Mutations in a minibinder against a ParB/Sulfiredoxin domain-containing protein

The target was a ParB/Sulfiredoxin domain-containing protein from Anaerolineae.

Target sequence, possibly a single domain: MLHIAQGKLVRLNSGSQDAEIRAWQAASQLYQRASLQGWFGQIWSALTRQPRHLLNLAETKTNGPAGNCYSLGVQTVPIRQIHGSQGRCADFDRNFCPLQAHTRSRWLRVAAARRLGVALPLVELVQVGDIYFVRDGHHRISVARALGQTEIEAEVRVWQGVN

Starting binder: SMDFSKIKTEEDEKEFMQKALEYAKKNLSKEERRESAEAIKKLYDQVEDEPLKRLLKMLMIWLIEELRQ

The two are predicted to dock like this:
């Protein structure tokens, strides 16, 4: 029987194997719904010409980490205020639905881990004004939103804007 | 905006299509319909899921037919 944690194959007893199989099945179903939701959003965006892409932190006017930036430590952040990304703007839409096939493997591992009660690392966000950009944890945010979660715990750093 | 998380059945997909066509008829100029059709064609070329490809094709055809008018 296969254990999927961190991609390592581990022999498990019968009861744990059943839970792992159900976690994988649930993760797969959740991913399929999230991905489909993302594609309907892309169709609507194409029709209406209303963008649904994540904002790109690199295109936002800021002083960056070298400027006046500071840490707020761990904060509870409304997921709906997370509108951007530092490096994965094409992988997820504005609602963090997965759009690219290469996101699937890690997405499933995160979703299965959530179902099995495995603690996940905090996501890392950069705040510019009233908007949060994901520095690290895109898959965790995407899975959280797919599960209907409205807030997420995150390590937040504030970057000062230029204008 | 629309809540795409509710699209689960074939009937939900029909409702999505109806709303899309109503939006386009009411809100898009001929030029905007042309631009939307081109964007939809790009999605059609990327999508491998057959139900989605069919839906995209139907929407693209409808937008093109409206351009002839």
């Amino acid at each position: 029987m296969l254990h999927i944690a961190q991609g390592k194959l581990v022999r498990l007893n019968s009861g744990s194997q059943d839970a792992e199989i159900r976690a994988w099945q649930a993760a797969s179903q959740l991913y399929q719904r999230a991905s489909l939701q993302g594609w309907f959003g892309q169709i609507w965006s194409a029709l209406t010409r209303q963008p649904r892409h994540l904002l790109n932190l690199a295109e936002t006017k800021t002083n960056g980490p070298a400027g006046n930036c500071y840490s707020l430590g761990v904060q509870t952040v409304p997921i709906r205020q997370i509108h951007g990304s530092q490096g994965r703007c094409a992988d997820f839409d504005r609602n963090f639905c997965p759009l690219q096939a290469h996101t699937r493997s890690r997405w499933l591992r995160v979703a299965a881990a959530r179902r099995l009660g495995v603690a996940l690392p905090l996501v890392e966000l950069v705040q510019v004004g009233d908007i949060y950009f994901v520095r690290d944890g895109h898959h965790r945010i995407s899975v959280a939103r797919a599960l209907g979660q409205t807030e997420i715990e995150a390590e937040v750093r504030v970057w000062q804007g230029v204008n | 905006s629309m809540d795409f998380s509710k699209i689960k059945t074939e009937e939900d997909e029909k409702e999505f299509m109806q709303k899309a066509l109503e939006y386009a008829k009411k809100n898009l100029s001929k030029e905007e319909r042309r631009e939307s059709a081109e964007a939809i064609k790009k999605l059609y070329d990327q999508v491998e899921d057959e139900p989605l490809k069919r839906l995209l094709k139907m929407l693209m055809i409808w937008l093109i037919e409206e351009l002839r008018q």

All structures, and every verdict on whether a mutation strengthened, weakened or preserved binding, were computed rather than measured.

1. The first round mutated the binder's Tyr23 to Val and Leu56 to Glu, and the design ranked better than the start, becoming the running best. In helix 1, Val23 kept the tyrosine's contact with target Trp44 but no longer reached Thr48. In helix 3, position 56 traded target Ile43 for Leu36. Binder Met17 and Leu28 picked up target Ile43 and Leu47, respectively, so a resettled interface may explain the gain, which neither mutation could claim alone.

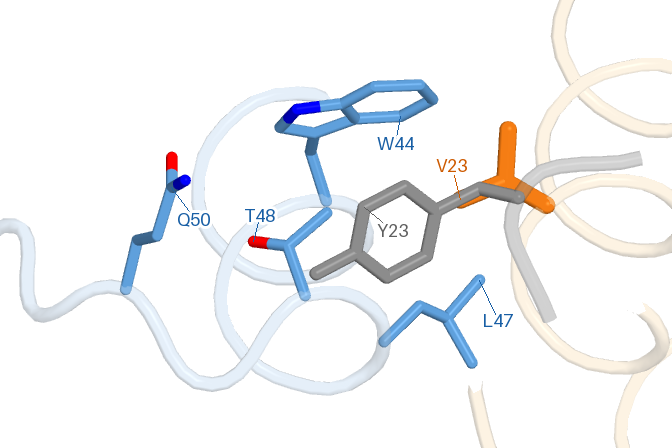
Tyr23 to Val beside target Trp44, Leu47 and Thr48, with the old side chain gray, the new one orange and target residues blue. In every panel, a dashed line is a polar contact in that particular model; a bond that most other predictions lack is treated as absent in the text.

2. With Met17 to Asp, Val47 to Thr, Glu48 to Met and Glu50 to Lys, computed binding went down sharply, and the set was dropped. Asp17 lost the methionine's packing against target Phe40 and Ile43, while the charge reversal at 50 removed a salt bridge to target Arg104. Positions 47 and 48 gave up only faint contacts, making the other two mutations the likelier causes.

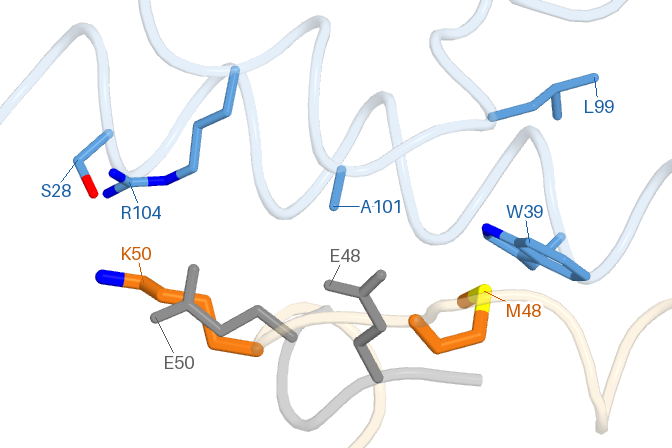
Glu50 to Lys and Glu48 to Met, with target Trp39, Ala101 and Arg104.

3. Phe4 to Gln, Ile7 to Tyr, Lys8 to Asn and Leu43 to Asn together ranked far worse and were discarded. From the binder's opening loop, Phe4 had nestled among target Gln37, Phe40, Gly41, Trp44 and Arg52; glutamine held none of them. Tyr7 still met target Phe40, but Asn43 only grazed the target. Losing the phenyl ring probably mattered most, although it was not tested alone.

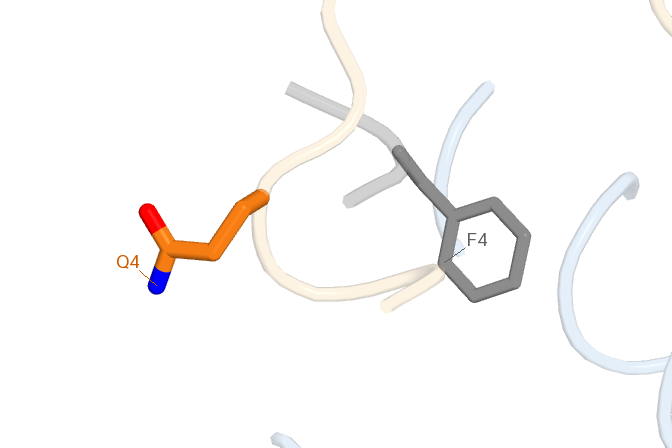
Phe4 to Gln, with the old binder laid onto the new pose and no target residue near enough to draw.

4. Mutating Val23 to Lys and Ile40 to Met was predicted to be deleterious, so the running best stood. Lys23 reached target Trp44 and Thr48, as the original tyrosine had. In helix 2, Met40 gained target Ile43 but left Leu47, which also lost its contact with binder Leu28. Poorer coverage of that target leucine was one plausible cost.

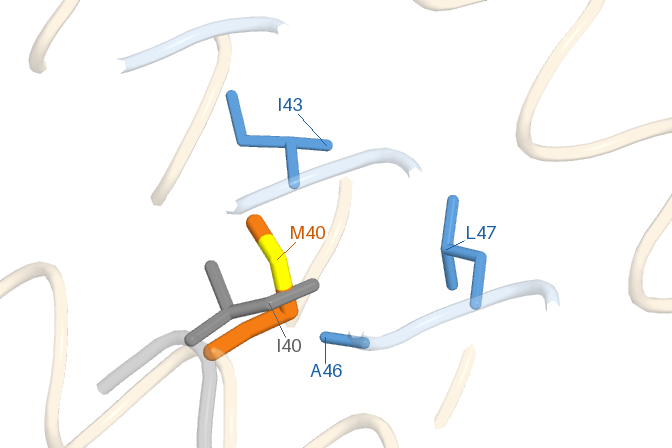
Ile40 to Met near target Ile43, Ala46 and Leu47.

5. This round combined Met2 to Ile, Ser5 to Leu, Glu35 to Trp and Ser36 to His; it ranked far worse and was rejected. The binder could not be placed reliably, so its new contacts were unknown. Previously, Glu35 had formed a salt bridge with target Arg49, and Ser36 a hydrogen bond to the backbone of target Ala46. Two bulky rings may have fitted poorly in place of those polar links.

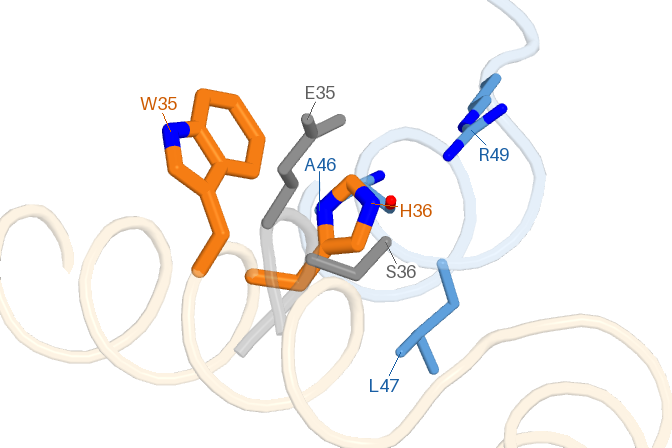
Ser36 to His and Glu35 to Trp, with target Ala46, Leu47 and Arg49.

6. Leu52 to Phe and Leu63 to Phe left computed binding about level and were not kept. Phe52 added target Leu36 to an existing contact with Trp39, and Phe63 sat more firmly against target Ile43 and Leu47. Meanwhile, binder Glu32 let go of target Arg49, so losses elsewhere may have offset the extra packing.

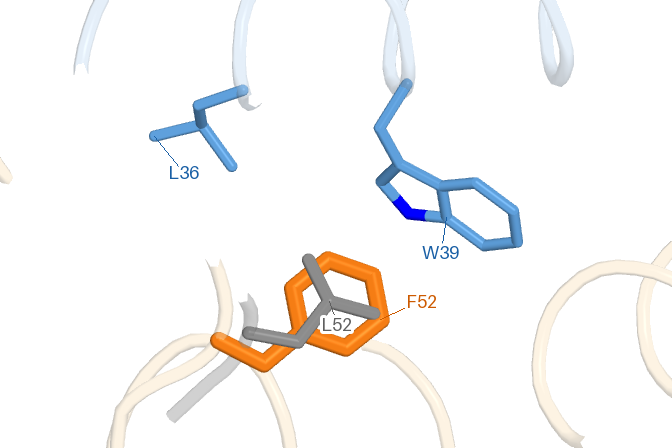
Leu52 to Phe beside target Leu36 and Trp39.

7. Phe4 to His with Glu56 to Tyr was predicted to be strongly deleterious, and neither was retained. No dependable model of the complex emerged. Histidine is aromatic but smaller and more polar than phenylalanine, and may have suited the site by target Phe40 and Trp44 poorly. The large ring at binder position 56 could also have been responsible.

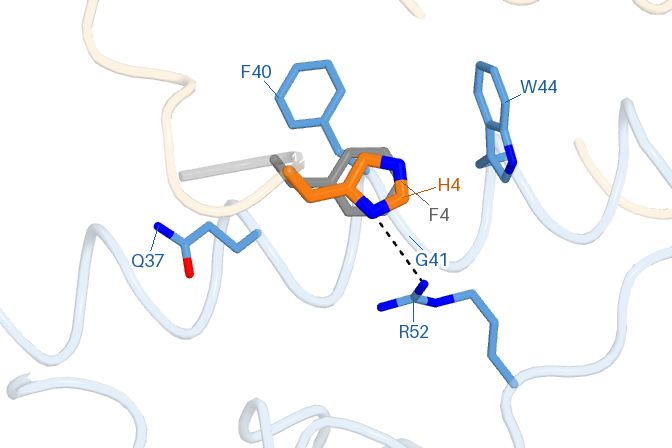
Phe4 to His, with target Gln37, Phe40, Gly41, Trp44 and Arg52.

8. The single mutation Lys53 to Tyr raised computed binding and entered the running best. Lysine had only brushed target Gln32, whereas tyrosine lay against target Trp39. Binder Phe16, Ile40 and Leu43 also closed in on target Ile43. Covering the tryptophan with another aromatic ring, together with this added packing, apparently outweighed the loss of the salt bridge from binder Glu50 to target Arg104.

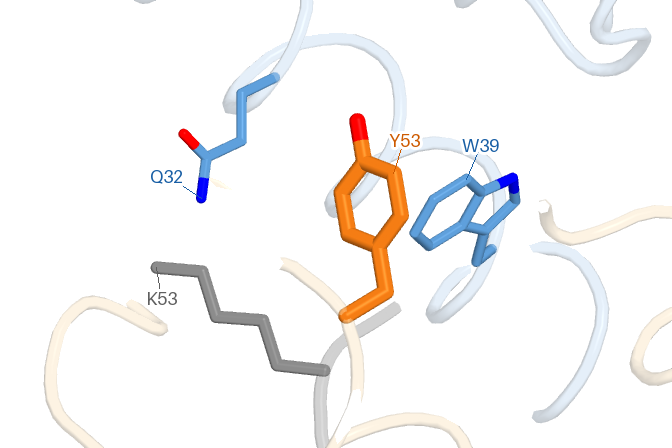
Lys53 to Tyr near target Gln32 and Trp39.

9. A variant carrying Phe4 to Thr, Phe16 to Leu, Lys19 to Leu and Ala20 to Ser ranked far worse and was set aside. All four original residues had rested against target Trp44, and afterwards only Ser20 even skimmed it. Thr4 kept some packing and hydrogen-bonded to the backbone of target Gln37, but that seemed poor compensation for uncovering a large aromatic side chain.

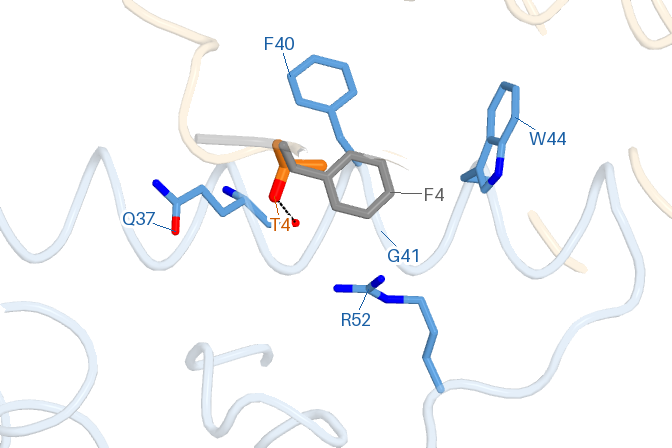
Phe4 to Thr, with target Gln37, Phe40 and Trp44.

10. After Met2 to Glu, Ile40 to Arg, Tyr53 to Lys and Leu67 to Phe, computed binding fell steeply, leaving the running best in place. The variant had no trustworthy binding pose. It undid the favorable tyrosine and introduced charges where Met2 had touched target Trp44 and Ile40 had touched target Ile43 and Leu47. Burying charge against nonpolar surfaces is costly, which may have contributed.

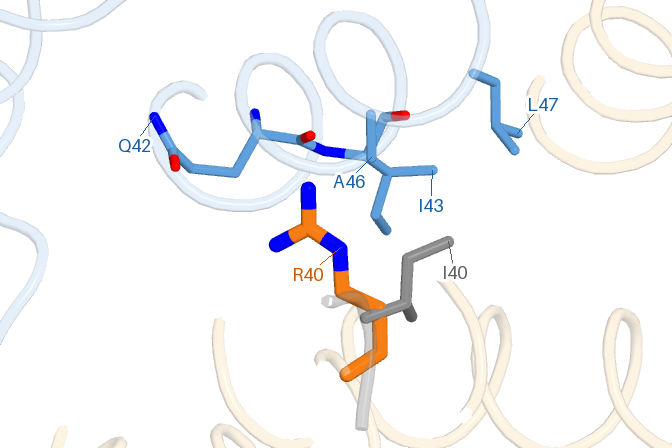
Ile40 to Arg, laid onto the earlier design's pose, with target Ile43, Ala46 and Leu47.

11. Glu13 to Pro, Glu35 to Asn, Leu52 to Gln and Glu56 to Ser ranked worse as a group and were not adopted. Neutral Asn35 lost the salt bridge to target Arg49. Pro13 still touched target Phe40, Gln52 stayed on target Gln32, and Ser56 shifted from target Leu36 to Phe40. The missing charge pair was a likely cost, and proline may also have strained helix 1.

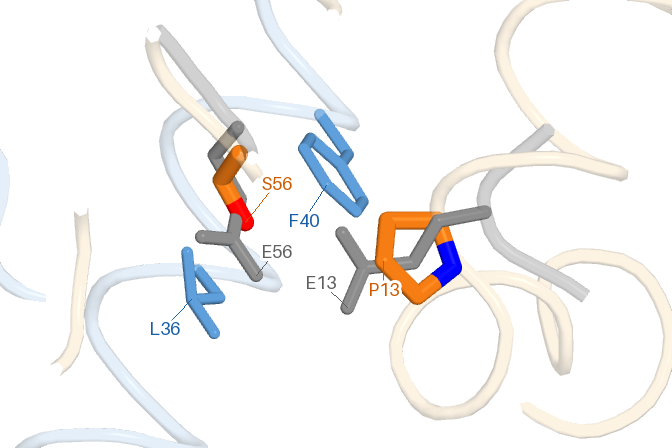
Glu56 to Ser and Glu13 to Pro beside target Leu36 and Phe40.

12. Pairing Phe16 to Trp with Leu43 to Ala lowered computed binding, and both were dropped. Trp16 met the same target residues as phenylalanine had: Phe40, Ile43 and Trp44. Ala43 no longer reached target Trp39 or Ile43, and binder Ala20 came away from target Trp44. The larger ring thus found no new partners, while the shortened side chain probably left a gap.

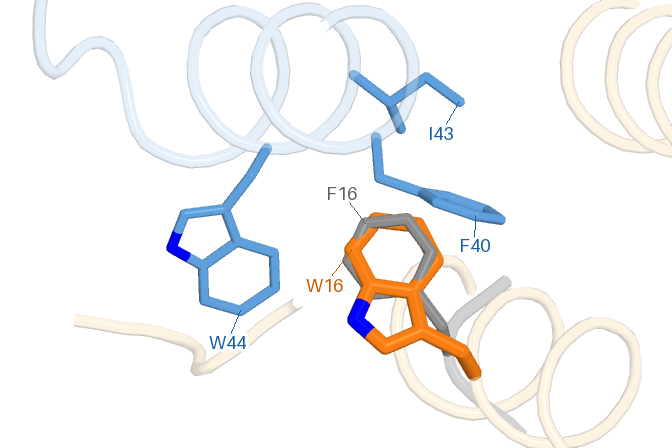
Phe16 to Trp, with target Phe40, Ile43 and Trp44.

13. The combination of Ile7 to Val, Lys8 to Asn, Ala39 to Trp and Tyr53 to Val was predicted to be highly deleterious and went no further. Contacts at 7 and 8 hardly changed, and the new tryptophan reached target Gln42 and Ala46. However, target Trp39 lost the packing of binder residues 53 and 43. That agreed with the value of Tyr53 in round 8, though the other mutations may have added to the drop.

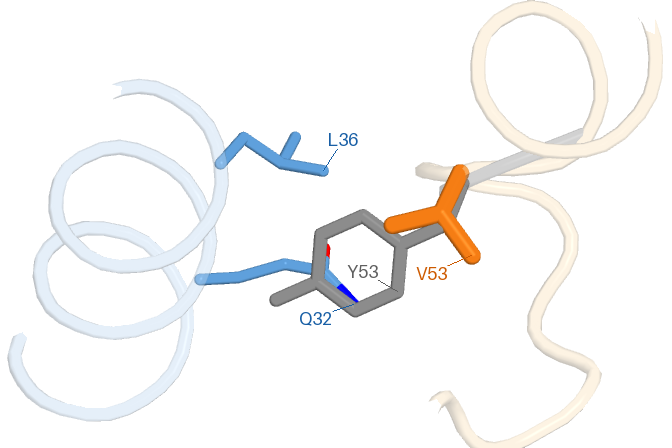
Tyr53 to Val near target Gln32 and Leu36, with the old binder laid onto the new pose.

14. With Phe16 to Pro and Ala20 to Gly, the design ranked worse and was discarded. Pro16 retained target Phe40 but lost Ile43 and Trp44, and Gly20 made only glancing contacts. Binder Val23 also left target Trp44. Proline and glycine both tend to destabilize helices, so a weaker helix 1 may have compounded the thinner packing.

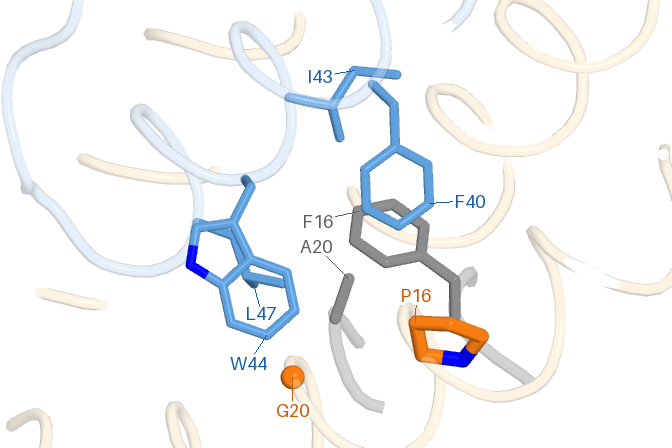
Phe16 to Pro and Ala20 to Gly, with target Phe40, Ile43, Trp44 and Leu47.

15. Glu32 to Lys, made alone, was predicted to be neutral and was not carried forward. Glutamate had leaned on target Arg49 and made a backbone hydrogen bond to it; lysine instead brought a like charge close by. Position 32 therefore seemed to contribute little, perhaps because a flexible side chain could ease the repulsion.

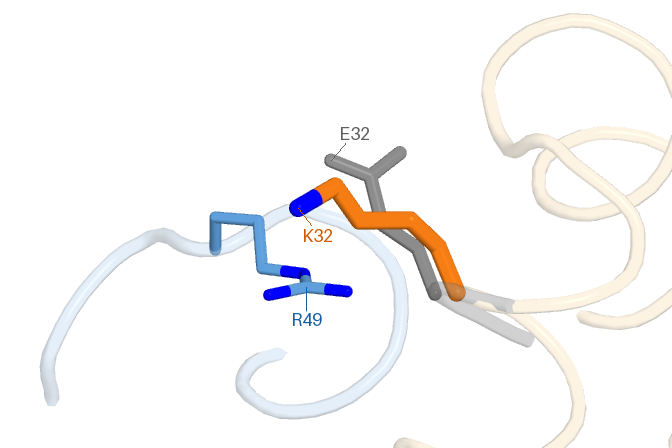
Glu32 to Lys beside target Arg49.

16. Leu28 to Pro, Ile40 to Val, Leu52 to Trp and Glu56 to Leu sent computed binding up, giving a new running best. The restored Leu56 spanned target Leu36, Trp39 and Phe40, where glutamate had reached only the first. Trp52 kept target Gln32 and added Arg104, whose side chain can pair well with an aromatic ring. Pro28 and Val40 largely withdrew from target Leu47, so the gain plausibly came from helix 3, although no mutation was isolated.

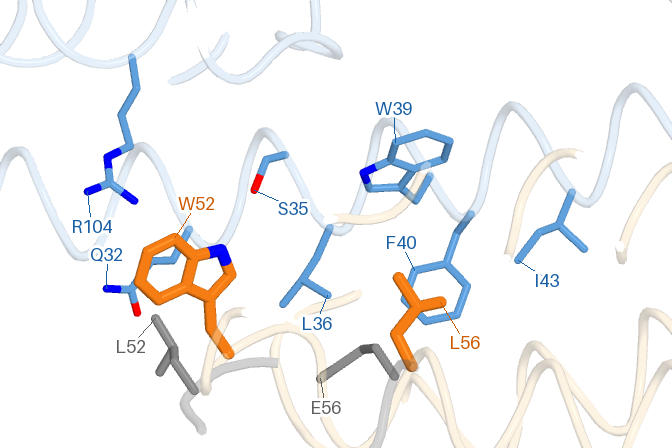
Glu56 to Leu and Leu52 to Trp, with target Gln32, Leu36, Trp39, Phe40 and Arg104.

17. Lys19 to Arg ranked about the same, and lysine stayed. Both side chains only skirted target Trp44, so exchanging one long, positive residue for another probably gave the interface little to gain or lose.

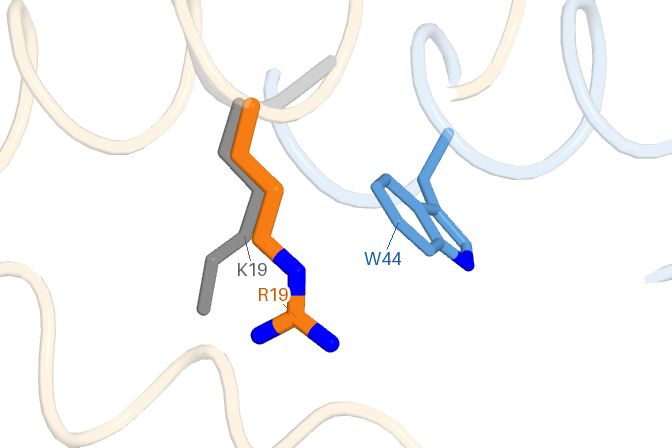
Lys19 to Arg near target Trp44.

18. Met2 to Tyr, Ile7 to Asn, Lys8 to Trp and Ser36 to Arg made little difference to computed binding and were not kept. Tyr2 stayed on target Trp44, and Trp8 took over target Phe40 as Asn7 formed hydrogen bonds with target Arg145 and Ala146. Arg36 bonded to the backbone of target Leu47 but approached the positive Arg49. The opening loop, which still carried Phe4, seemed able to rearrange while keeping both target rings covered, though gains and losses may have cancelled.

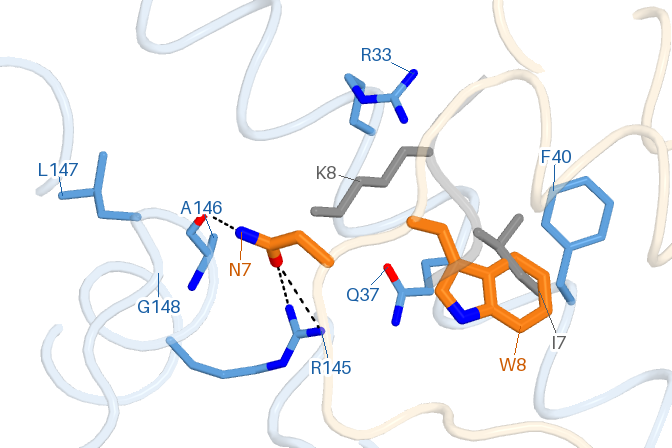
Ile7 to Asn and Lys8 to Trp near target Arg33, Gln37, Phe40 and Arg145, with the old binder laid onto the new pose.

19. For Val23 to Ile, the prediction was neutral, so valine remained. Isoleucine rested on target Trp44 just as valine had, and its extra carbon found no new partner. Either branched nonpolar side chain appeared adequate there.

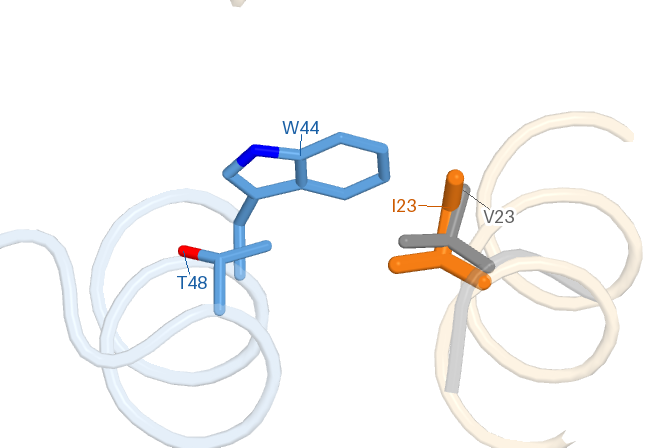
Val23 to Ile beside target Trp44 and Thr48.

The best design overall came from round 16. It ranked far better than the start and had a confidently predicted interface. It carried Tyr23 to Val, Leu28 to Pro, Ile40 to Val, Leu52 to Trp and Lys53 to Tyr, with position 56 back at its original leucine.

Final binder: SMDFSKIKTEEDEKEFMQKALEVAKKNPSKEERRESAEAVKKLYDQVEDEPWYRLLKMLMIWLIEELRQ

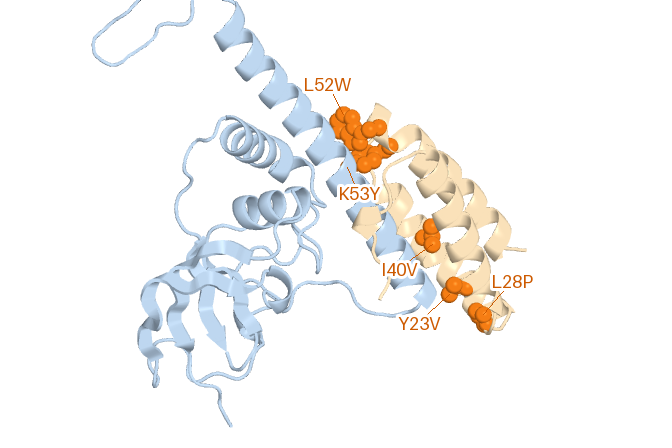
The whole final complex, with the target pale blue, the binder pale orange and side chains that differ from the start as orange spheres.

The predictions favored broad nonpolar coverage of the target's helical face of Leu36, Trp39, Phe40, Ile43 and Trp44. Binder Phe4 and Phe16 each bridged target Phe40 and Trp44, and every variant replacing either ranked lower, though always with other mutations present. Around them, the favored binder had methionine at 2 and 17, a small alanine at 20, and valine or isoleucine at 23. At target Trp39, the aromatic binder Tyr53 was the only improvement traced to a single mutation. Leucines at binder positions 43 and 56 extended that packing, and tryptophan at 52 reached beyond it, with less direct evidence for each.

At the edges, the predictions favored keeping acidic binder residues at 35 and 50, opposite target Arg49 and Arg104, while the single mutations at binder positions 19 and 32 mattered little. Judging from the combined mutations, the things to avoid were smaller or more polar residues at binder positions 4, 16, 43 and 53, charges at 17 and 40, bulky rings at 35 and 36 together, and proline or glycine within helix 1.